# Reshaping an antibody Fv against the exosome component CSL4

The target was the exosome complex component CSL4 homolog (exos-1) of Caenorhabditis elegans: MLAETLVAPGDKVLDAIGEYRMGKGLYEANRRIFASVAGFVNVYGFRDKSDNLVQVIEVRRSEDQLDNELLPFHGAIVTAKVMAVGLRFAKCDIISIGDKVYKKRFSALLPKKKLRPLEPELSEPFKNFVRPNDYILAKVCEDAEIKDKFVLSIAEDELGVVLCRGRFGEPMQKVDWNTVVSTRTGKTEPRKMAKVPQKCTLPTQSVA

The starting antibody Fv was: VH: EVQLVQSGAEVKKPGESLKISCKASGYSFTSYWIGWVRQMPGKGLEWMGIIYPGDSDTNYAGKFKDQVTISADKSISTAYLQWSSLKASDTAMYYCARFYDDSYGYFDLWGQGTLVTVSS VL: DIQMTQSPSSLSASVGDRVTITCRASQSISSYLNWYQQKPGKAPKLLIYDASSLQSGVPSRFSGSGSGTDFTFTISSLQPEDIATYYCQQSYSTPYTFGQGTKVEIK

In silico complex, binder last:
């Protein structure tokens, strides 16, 4: 149950909400998350009034399209799908900017040097950070050598994988910021997960 | 001069081991990937695998994984392709090539090829 | 693995003719496609990278176009020295597979 997954009302979207904020088109029953409308599953990020990055999962109708005139811009927080992992770059498609899902996708590159801050010579393989079919929260940035393609970064702790599948296509569940576990096999895999800010311990709950 | 020079042609029997070489000159050996490409007689090009000599990171095509070993010796700027036990089906031309992996990805410099013939 | 299918397998044309070779990927590869030339008895030589970018020193009669799954390589005016086998290659996802090749001959 990942972004671009078509669901009908009553379909299970997640086994647990995890660190997502529940968005439109979803409801919770028995600690599981279900679609309340027909549409496509989407995950996006936005900064709240305290500049904390919040992850939201939702179901969107197909007619809820972004205006074609808003291009990804430097500094924007986007949701992207990892399409392929090469030797020094992952090839990604930008799916949305904030809560605005694009009608068409924009091709982008995620350089290995943009996986962590100040580590242009990472020794770990790319697969320890992202894999094909992962969905990531990323920042659009510029690169002096790459002028004709969008360039992404997940170097900030709050950026990284938000949804991923295991080797059998099953949803993976976050264990911590660098590890996911298969809901099917119980086996773990490394990922660079988008970290949730530490300050969600408000005793007086904000009304949504 | 920027070049890749491969070891000479080999004639071998099935079951023998073989290690062929690709020596780089004129550029920073540890800063580029070196790949190996097979061309069977009368056939097209096949991507076998690749190594980054700076840290020995390797990536193999599935059909060649565990069939060959790709290695490098950065002290002499040389990459290697090695078989522990040759088969007649290993008869082919083998090219090494430098892979330019800075977002576009392509082989921009090629060795002259090493013909390997395996026959009983 | 991404399969690359070239068409035609071979062709024969006259000097000065426009020659077109196509390459189809089994899935979208965006623009991550290269074209190589291999003359008989020689190593391959890069002509075009990123679908349409001409490598330094390559004559302007060679061009490429396409994105996604369908790509085209064109020689605008075939010359005698263009007798070769031409290969496409994707660099989108490892292994970086080649097409089966297209042999170009002069009539």
């Amino acid at each position: 149950m990942l972004a671009e997954t078509l669901v009908a009302p009553g379909d299970k979207v997640l086994d647990a909400i995890g660190e997502y904020r529940m968005g439109k088109g979803l409801y919770e029953a028995n600690r599981r998350i279900f679609a309340s409308v027909a549409g496509f599953v989407n995950v996006y990020g936005f900064r709240d009034k305290s500049d904390n990055l919040v992850q939201v999962i939702e179901v969107r109708r197909s007619e809820d399209q972004l205006d074609n005139e808003l291009l990804p811009f430097h500094g924007a927080i986007v949701t992207a799908k990892v399409m392929a992992v090469g030797l020094r770059f992952a090839k990604c498609d930008i799916i949305s900017i904030g809560d605005k899902v694009y009608k068409k996708r924009f091709s982008a590159l995620l350089p290995k040097k943009k996986l962590r801050p100040l580590e242009p010579e990472l020794s770990e393989p790319f697969k320890n950070f992202v894999r094909p079919n992962d969905y990531i929260l990323a920042k659009v940035c510029e690169d002096a050598e790459i002028k004709d393609k969008f360039v992404l970064s997940i170097a900030e702790d709050e950026l990284g994988v938000v949804l991923c599948r295991g080797r059998f296509g099953e949803p993976m569940q976050k264990v911590d910021w660098n590890t996911v576990v298969s809901t099917r096999t119980g086996k773990t895999e490394p990922r660079k997960m988008a970290k949730v800010p530490q300050k969600c311990t408000l005793p007086t709950q904000s009304v949504a | 001069e920027v070049q890749l020079v491969q070891s000479g042609a080999e004639v071998k029997k099935p079951g023998e081991s073989l290690k062929i070489s690709c020596k780089a000159s004129g550029y920073s050996f540890t800063s580029y990937w070196i790949g190996w490409v097979r061309q069977m007689p009368g056939k097209g090009l096949e991507w076998m695998g690749i190594i980054y000599p700076g840290d020995s990171d390797t990536n193999y095509a599935g059909k060649f994984k565990d069939q060959v070993t790709i290695s490098a010796d950065k002290s002499i700027s040389t990459a290697y392709l090695q078989w522990s036990s040759l088969k007649a089906s290993d008869t082919a031309m083998y090219y090494c090539a430098r892979f330019y992996d800075d977002s576009y990805g392509y082989f921009d410099l090629w060795g002259q090829g090493t013909l390997v013939t395996v026959s009983s | 693995d991404i399969q690359m299918t070239q068409s035609p397998s071979s062709l024969s044309a006259s000097v000065g003719d426009r020659v077109t070779i196509t390459c189809r990927a089994s899935q979208s590869i965006s623009s991550y496609l290269n074209w190589y030339q291999q003359k008989p008895g020689k190593a391959p030589k890069l002509l075009i990278y990123d679908a349409s970018s001409l490598q330094s020193g390559v004559p302007s009669r060679f061009s490429g176009s396409g994105s996604g799954t369908d790509f085209t390589f064109t020689i605008s005016s075939l010359q005698p020295e263009d007798i070769a086998t031409y290969y496409c290659q994707q660099s989108y996802s490892t292994p970086y597979t080649f097409g089966q090749g297209t042999k170009v001959e002069i009539k």

Numbering runs sequentially along each chain, without an antibody numbering scheme. Binder residues are labelled VH or VL, and unlabelled residues belong to the target.

The site lay along the strands and connecting loop from Met83 to Lys91, with Ile146, Asp148 and Lys149 nearby. At the start, VH Trp33, VH Ile50, VH Phe99 and VL Tyr96 gathered around Leu87, while VH Tyr52 lay against Arg88.

Every structure and binding effect here came from computation, not experiment. Each round added mutations to the reference, the best design up to that point.

## Round 1

Tyrosine went in place of VH Asp101, which grazed Leu87, Arg88 and Phe89, and aspartate in place of VL Tyr32, which rested on Lys91 and Lys149.

The predicted effect was strongly negative, and the reference stood. No reliable binding pose emerged. Losing an aromatic surface against the lysines may have mattered, but the mutations were not separated.

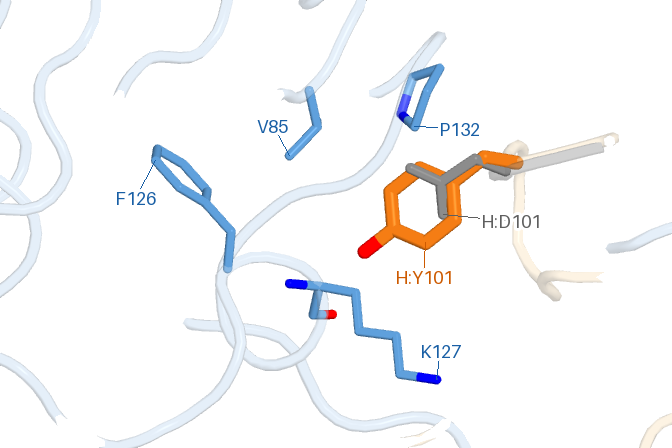
Tyrosine (orange) in place of VH Asp101 (gray, superposed), with target residues Val85, Phe126, Lys127 and Pro132 in blue. These views use one predicted model apiece and draw its polar contacts as dashes; the text follows the consensus of the predictions, so the two can differ.

## Round 2

This round put glutamate in place of VH Ser103, which touched Phe89 and Ile146, and alanine in place of VL Asp50, which formed a salt bridge with Lys149 but sat near Asp148.

The pair was expected to help and became the reference. Neither new residue held a steady contact, but the Fv shifted. VL Ser93 and VL Thr94 gained hydrogen bonds to the Val85 backbone, while VL Ser91 lost its bond to Lys91. Relief of repulsion from Asp148 was one possible explanation.

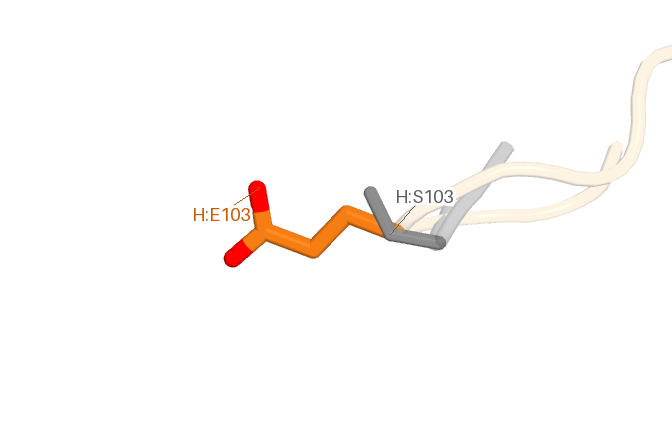
Glutamate in place of VH Ser103, with no target residue near enough to draw.

## Round 3

Phenylalanine went in place of VH Thr58, VH Asn59 and VL Tyr32, leucine in place of VH Asp101, and valine in place of VL Tyr96. VH Asn59 and VL Tyr96 had pressed against Leu87, which VH Asp101 only brushed. VL Tyr32 had touched Lys91, and VH Thr58 had no steady partner.

Together they were expected to hurt badly and were dropped. The Fv could not be placed with confidence, perhaps because several neighbors of Leu87 changed shape at once.

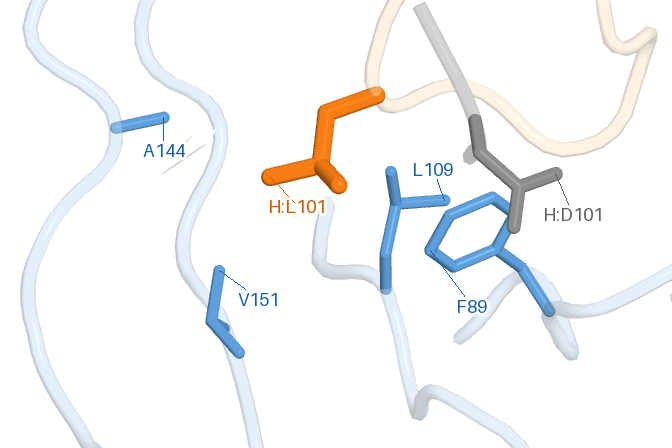
Leucine in place of VH Asp101, with Phe89, Leu109, Ala144 and Val151.

## Round 4

The mutations were tyrosine in place of VH Phe99, which lay against Leu87, and serine in place of VH Glu103, which made no lasting contact.

A large negative effect was predicted, leaving the reference unchanged. There was no trustworthy pose to inspect. A hydroxyl beside a leucine can be costly to bury, though the serine might also have been responsible.

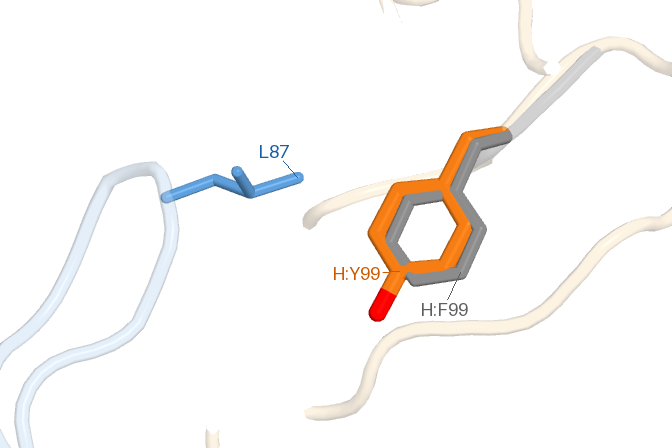
Tyrosine in place of VH Phe99, with Leu87.

## Round 5

Serine in place of the unengaged VH Glu103 was now paired with glutamate in place of VL Ser93, which touched Ala84 and hydrogen-bonded to the Val85 backbone.

The predicted effect was sharply negative, and neither was kept. The model settled on no convincing arrangement. A long glutamate may have been unable to reproduce serine's close backbone bond.

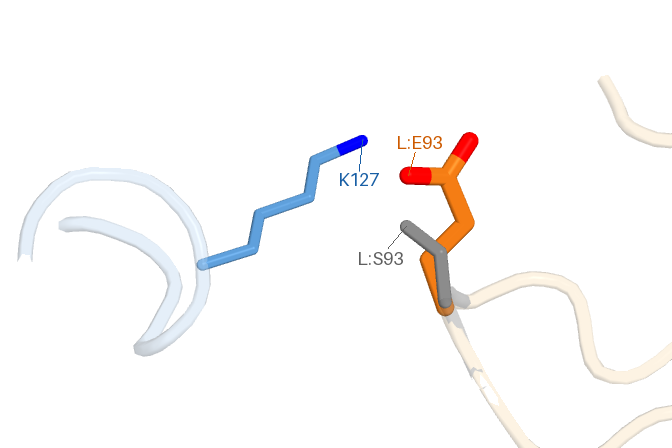
Glutamate in place of VL Ser93, with Lys127.

## Round 6

Leucine went in place of VH Asp102 and serine in place of VH Glu103. Neither old residue touched the target steadily.

This was expected to hurt greatly, so the reference remained. The pose was uncertain, and the old contacts offered no explanation. Rounds 4 to 6 all restored VH Ser103, suggesting that it suited this reference poorly, although it was never restored alone.

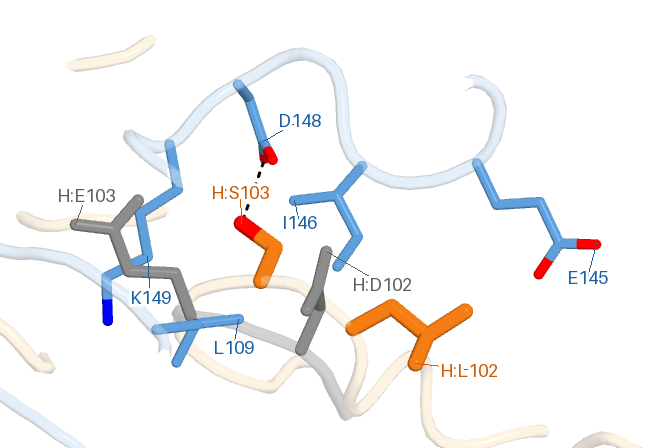
Leucine and serine in place of VH Asp102 and VH Glu103, with Leu109, Glu145, Ile146, Asp148 and Lys149.

## Round 7

Tyrosine went in place of VH Ser31 and VH Glu103, asparagine in place of VH Asp102, glutamate in place of VL Ser91, and aspartate in place of VL Ser93. Only VL Ser93 had held steady contacts, with Ala84 and Val85.

The predicted effect was positive, and the whole set was carried forward. In a shifted pose, VH Tyr103 lay against Lys91, Ser107 and Leu109, hydrogen-bonded to Asp93, and made a backbone hydrogen bond with Lys91. VL Glu91 formed a salt bridge with that lysine, and VL Tyr32 reached Met83 and Ala84. The other new residues made little or no contact.

The bonds to Val85 disappeared, as did a salt bridge from VH Asp57 to Lys112. Giving Lys91 both a ring for its hydrocarbon stem and an acid for its charged tip plausibly outweighed those losses.

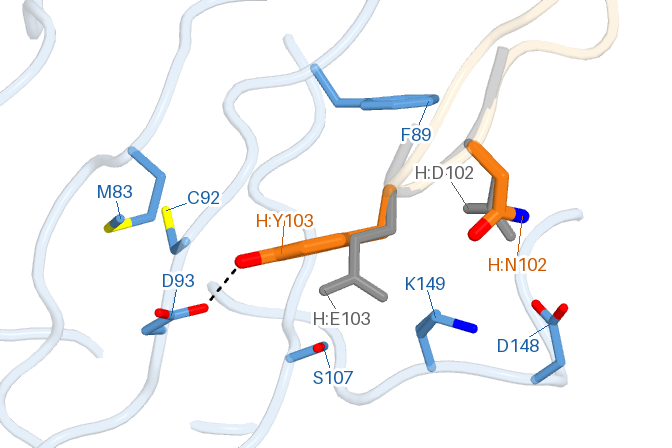
Tyrosine and asparagine in place of VH Glu103 and VH Asp102, with Met83, Phe89, Cys92, Asp93, Ser107, Asp148 and Lys149.

## Round 8

Serine was tried in place of both VH Tyr31, which had no steady partner, and VH Gly105, which grazed Lys91.

The predicted effect was probably negative, and the reference held. VH Ser31 made no steady contact, and VH Ser105 still only grazed Lys91, so the contacts did not explain the result.

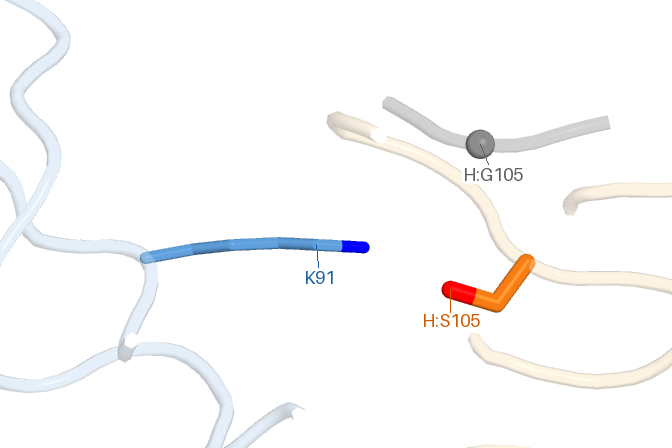
Serine in place of VH Gly105, with Lys91.

## Round 9

Serine again went in place of VH Tyr31 and VH Gly105, now with tyrosine in place of VL Thr94, which lightly touched Leu87.

The combination was judged likely to hurt and was set aside. VL Tyr94 and VH Asn59 met Leu87, and VH Ser105 hydrogen-bonded to Lys91. However, VH Phe99 left Leu87, and VH Tyr103 lost its backbone bond with Lys91. The new contacts may have displaced more useful ones.

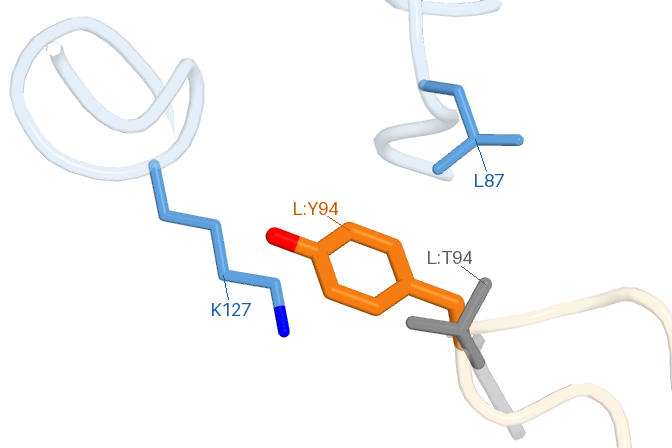
Tyrosine in place of VL Thr94, with Leu87 and Lys127.

## Round 10

Glutamate went in place of VH Asp55, which formed a salt bridge with Arg88, and of VH Asp101, which rested on Phe89.

The mutations were expected to help, giving a new reference. VH Glu55 kept the salt bridge, while VH Glu101 lay along Leu87, Arg88 and Phe89 and hydrogen-bonded to the backbone of Leu87 and Arg88. Arg88 gained a hydrogen bond with VH Tyr52 and lost a salt bridge with VH Asp57. An extra methylene may have let VH Glu101 reach the loop's backbone amides, though neither mutation was tested alone.

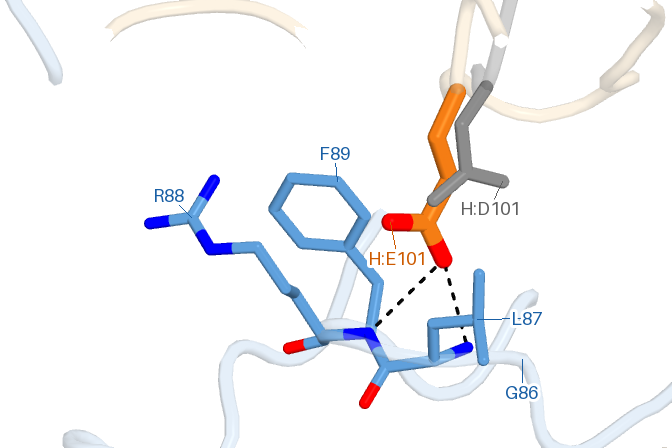
Glutamate in place of VH Asp101, with Gly86, Leu87, Arg88 and Phe89.

## Round 11

This round put lysine in place of VH Tyr52, tryptophan in place of VH Asn102, and glycine in place of VH Tyr103. VH Tyr52 had held Arg88, VH Asn102 had made only glancing contacts, and VH Tyr103 had engaged Lys91, Asp93, Ser107 and Lys149.

The prediction was strongly negative, and none was retained. In a different pose, VH Trp102 lay across Ala84 to Gly86 and Phe89 to Lys91, VH Gly103 bonded to the Val85 backbone, and VH Lys52 sat near Arg88. Charge repulsion and the loss of both tyrosines were plausible costs.

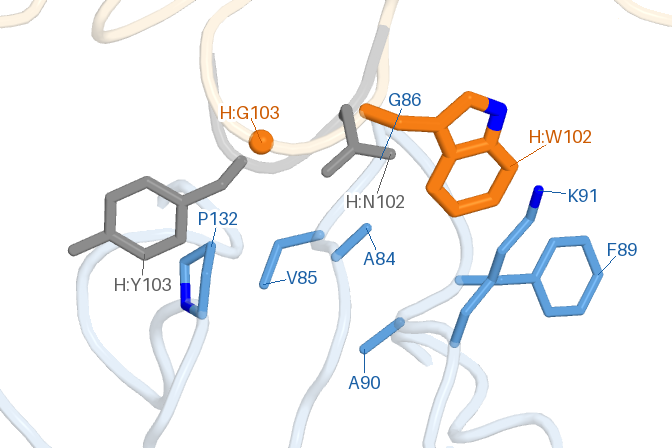
Tryptophan and glycine in place of VH Asn102 and VH Tyr103, with Ala84 to Gly86, Phe89 to Lys91, and Pro132.

## Round 12

The only mutation was aspartate in place of VL Ser28, which had no regular contact with the target.

Its predicted effect was about neutral, and it was not adopted. The aspartate also found no partner, which probably explained the indifference. Elsewhere, VH Glu55 came near the like-charged Glu121.

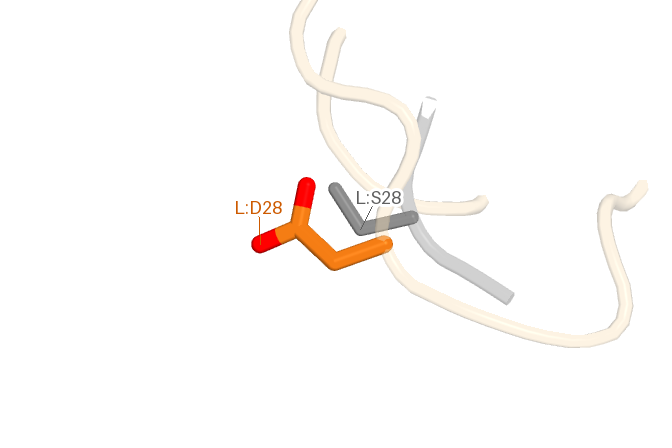
Aspartate in place of VL Ser28, with no target residue within drawing range.

## Round 13

Glutamate went in place of VH Asp57 and tyrosine in place of VL Ser53. Neither position had a steady contact in the reference.

The pair was expected to hurt severely and was discarded. No dependable pose was found, and the earlier contacts gave no clue why.

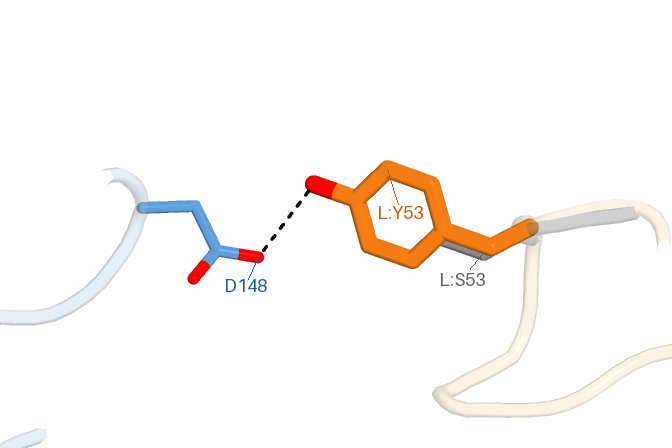
Tyrosine in place of VL Ser53, with Asp148.

## Round 14

The mutations were serine in place of VH Gly105, which brushed Lys91, tyrosine in place of VH Leu109, which had no steady contact, and phenylalanine in place of VL Tyr96, which rested on Leu87.

A slightly positive predicted effect made this the reference. VH Ser105 hydrogen-bonded to Lys91, VL Phe96 stayed on Leu87, and VH Tyr109 remained unengaged. The new bond may have contributed, but the same serine had appeared in the probably unfavorable rounds 8 and 9, so any benefit seemed small or dependent on context.

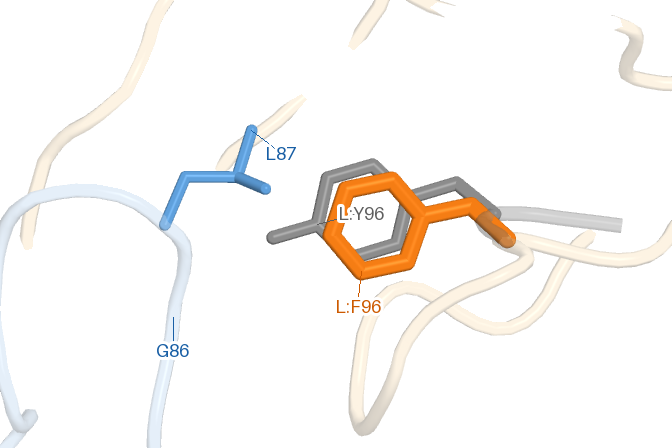
Phenylalanine in place of VL Tyr96, with Gly86 and Leu87.

## Round 15

Aspartate went in place of VH Glu55, which paired with Arg88 but lay near Glu119, and tyrosine in place of VL Phe96, which touched Leu87.

Little change was predicted, and the reference stayed. VH Asp55 kept the salt bridge and touched Leu122, while VL Tyr96 still met Leu87. Salt bridges formed from VH Asp57 to Arg88 and from VL Asp93 to Lys127, but VH Tyr52 lost its hydrogen bond to Arg88. These exchanges may have roughly cancelled.

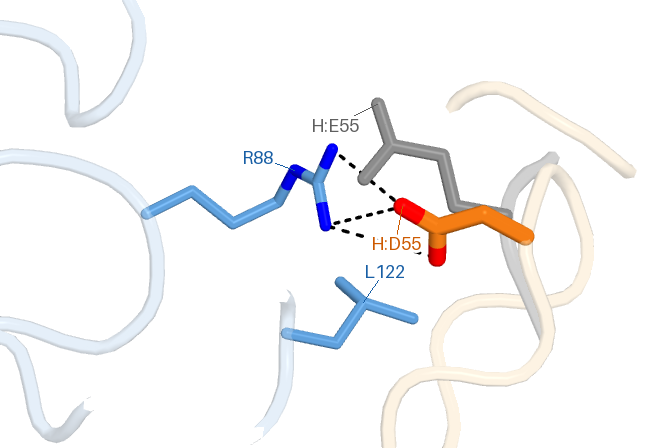
Aspartate in place of VH Glu55, with Arg88 and Leu122.

## Round 16

Phenylalanine was tested alone in place of VL Tyr32, which lay against Met83, Ala84 and Lys91.

It was expected neither to help nor to hurt and was not kept. The ring retained the same partners, suggesting that the hydroxyl was dispensable. Contacts gained elsewhere, including a hydrogen bond from VH Tyr100 to Asp148, brought no evident advantage.

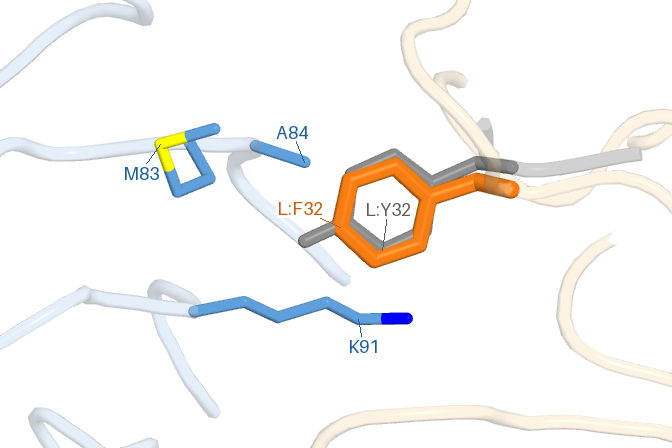
Phenylalanine in place of VL Tyr32, with Met83, Ala84 and Lys91.

## Round 17

Arginine went in place of VH Gly54, which had no steady partner. With it came phenylalanine in place of VL Tyr32, which touched Met83, Ala84 and Lys91, and tyrosine in place of VL Phe96, which touched Leu87.

The predicted effect was positive, and this design became the reference. VH Arg54 formed a salt bridge with Glu145, while both VL rings kept their contacts. The VL mutations had appeared in the neutral rounds 15 and 16, making the new charge pair a plausible explanation, but the arginine was never isolated.

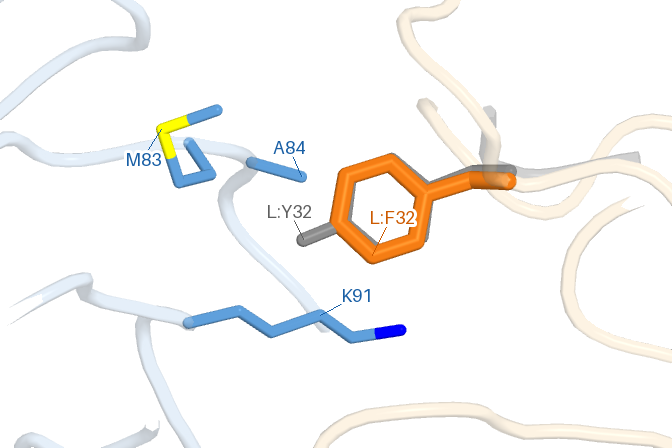
Phenylalanine in place of VL Tyr32, shown beside Met83, Ala84 and Lys91.

## Round 18

Tyrosine went in place of VH Asn102, which only skimmed Lys91, Leu109 and Lys149.

The mutation was expected to hurt, so asparagine stayed. Yet the tyrosine lay against Leu109, Ile146, Asp148 and Lys149 and hydrogen-bonded to Asp148 and the Lys147 backbone. These added contacts did not explain the decline, although strain or the cost of stripping water from a charged loop might have.

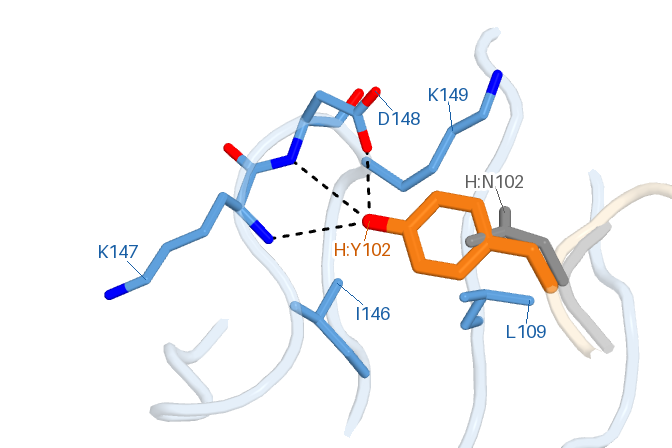
Tyrosine in place of VH Asn102, with Leu109 and Ile146 to Lys149.

## The final design

The best design overall came from round 17: VH: EVQLVQSGAEVKKPGESLKISCKASGYSFTYYWIGWVRQMPGKGLEWMGIIYPRESDTNYAGKFKDQVTISADKSISTAYLQWSSLKASDTAMYYCARFYENYYSYFDYWGQGTLVTVSS VL: DIQMTQSPSSLSASVGDRVTITCRASQSISSFLNWYQQKPGKAPKLLIYAASSLQSGVPSRFSGSGSGTDFTFTISSLQPEDIATYYCQQEYDTPYTFGQGTKVEIK

It was predicted to be far better than the start, with a confidently modelled interface. Its VH carried the new residues Tyr31, Arg54, Glu55, Glu101, Asn102, Tyr103, Ser105 and Tyr109, and its VL carried Phe32, Ala50, Glu91 and Asp93.

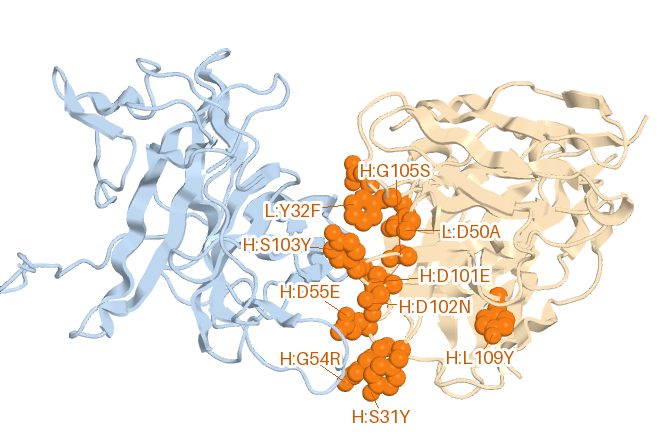
The final complex, with the target pale blue, the binder pale orange, and side chains that differ from the start as orange spheres.

## What this target wanted from a binder

The predictions favored a largely hydrophobic enclosure for Leu87, built from VH Trp33, VH Ile50, VH Phe99 and either tyrosine or phenylalanine at VL position 96. Beside it, VH Glu101 reached the loop backbone and VH Tyr52 held Arg88.

Around Lys91, they favored rings along the side chain, from VH Tyr103 and tyrosine or phenylalanine at VL position 32, together with polar partners in VL Glu91 and perhaps VH Ser105. VH Tyr103 also bonded to Asp93, while VH Arg54 and VH Tyr31 met Glu145. Most of the new residues arrived in groups, so their individual worth remained uncertain.

The predictions disfavored tyrosine at VH position 102, despite its added contacts. They also went against combinations that removed the interface's aromatic rings, put positive charge beside Arg88, or enlarged the small or closely fitted residues at VH positions 59 and 99 or VL position 94 around Leu87.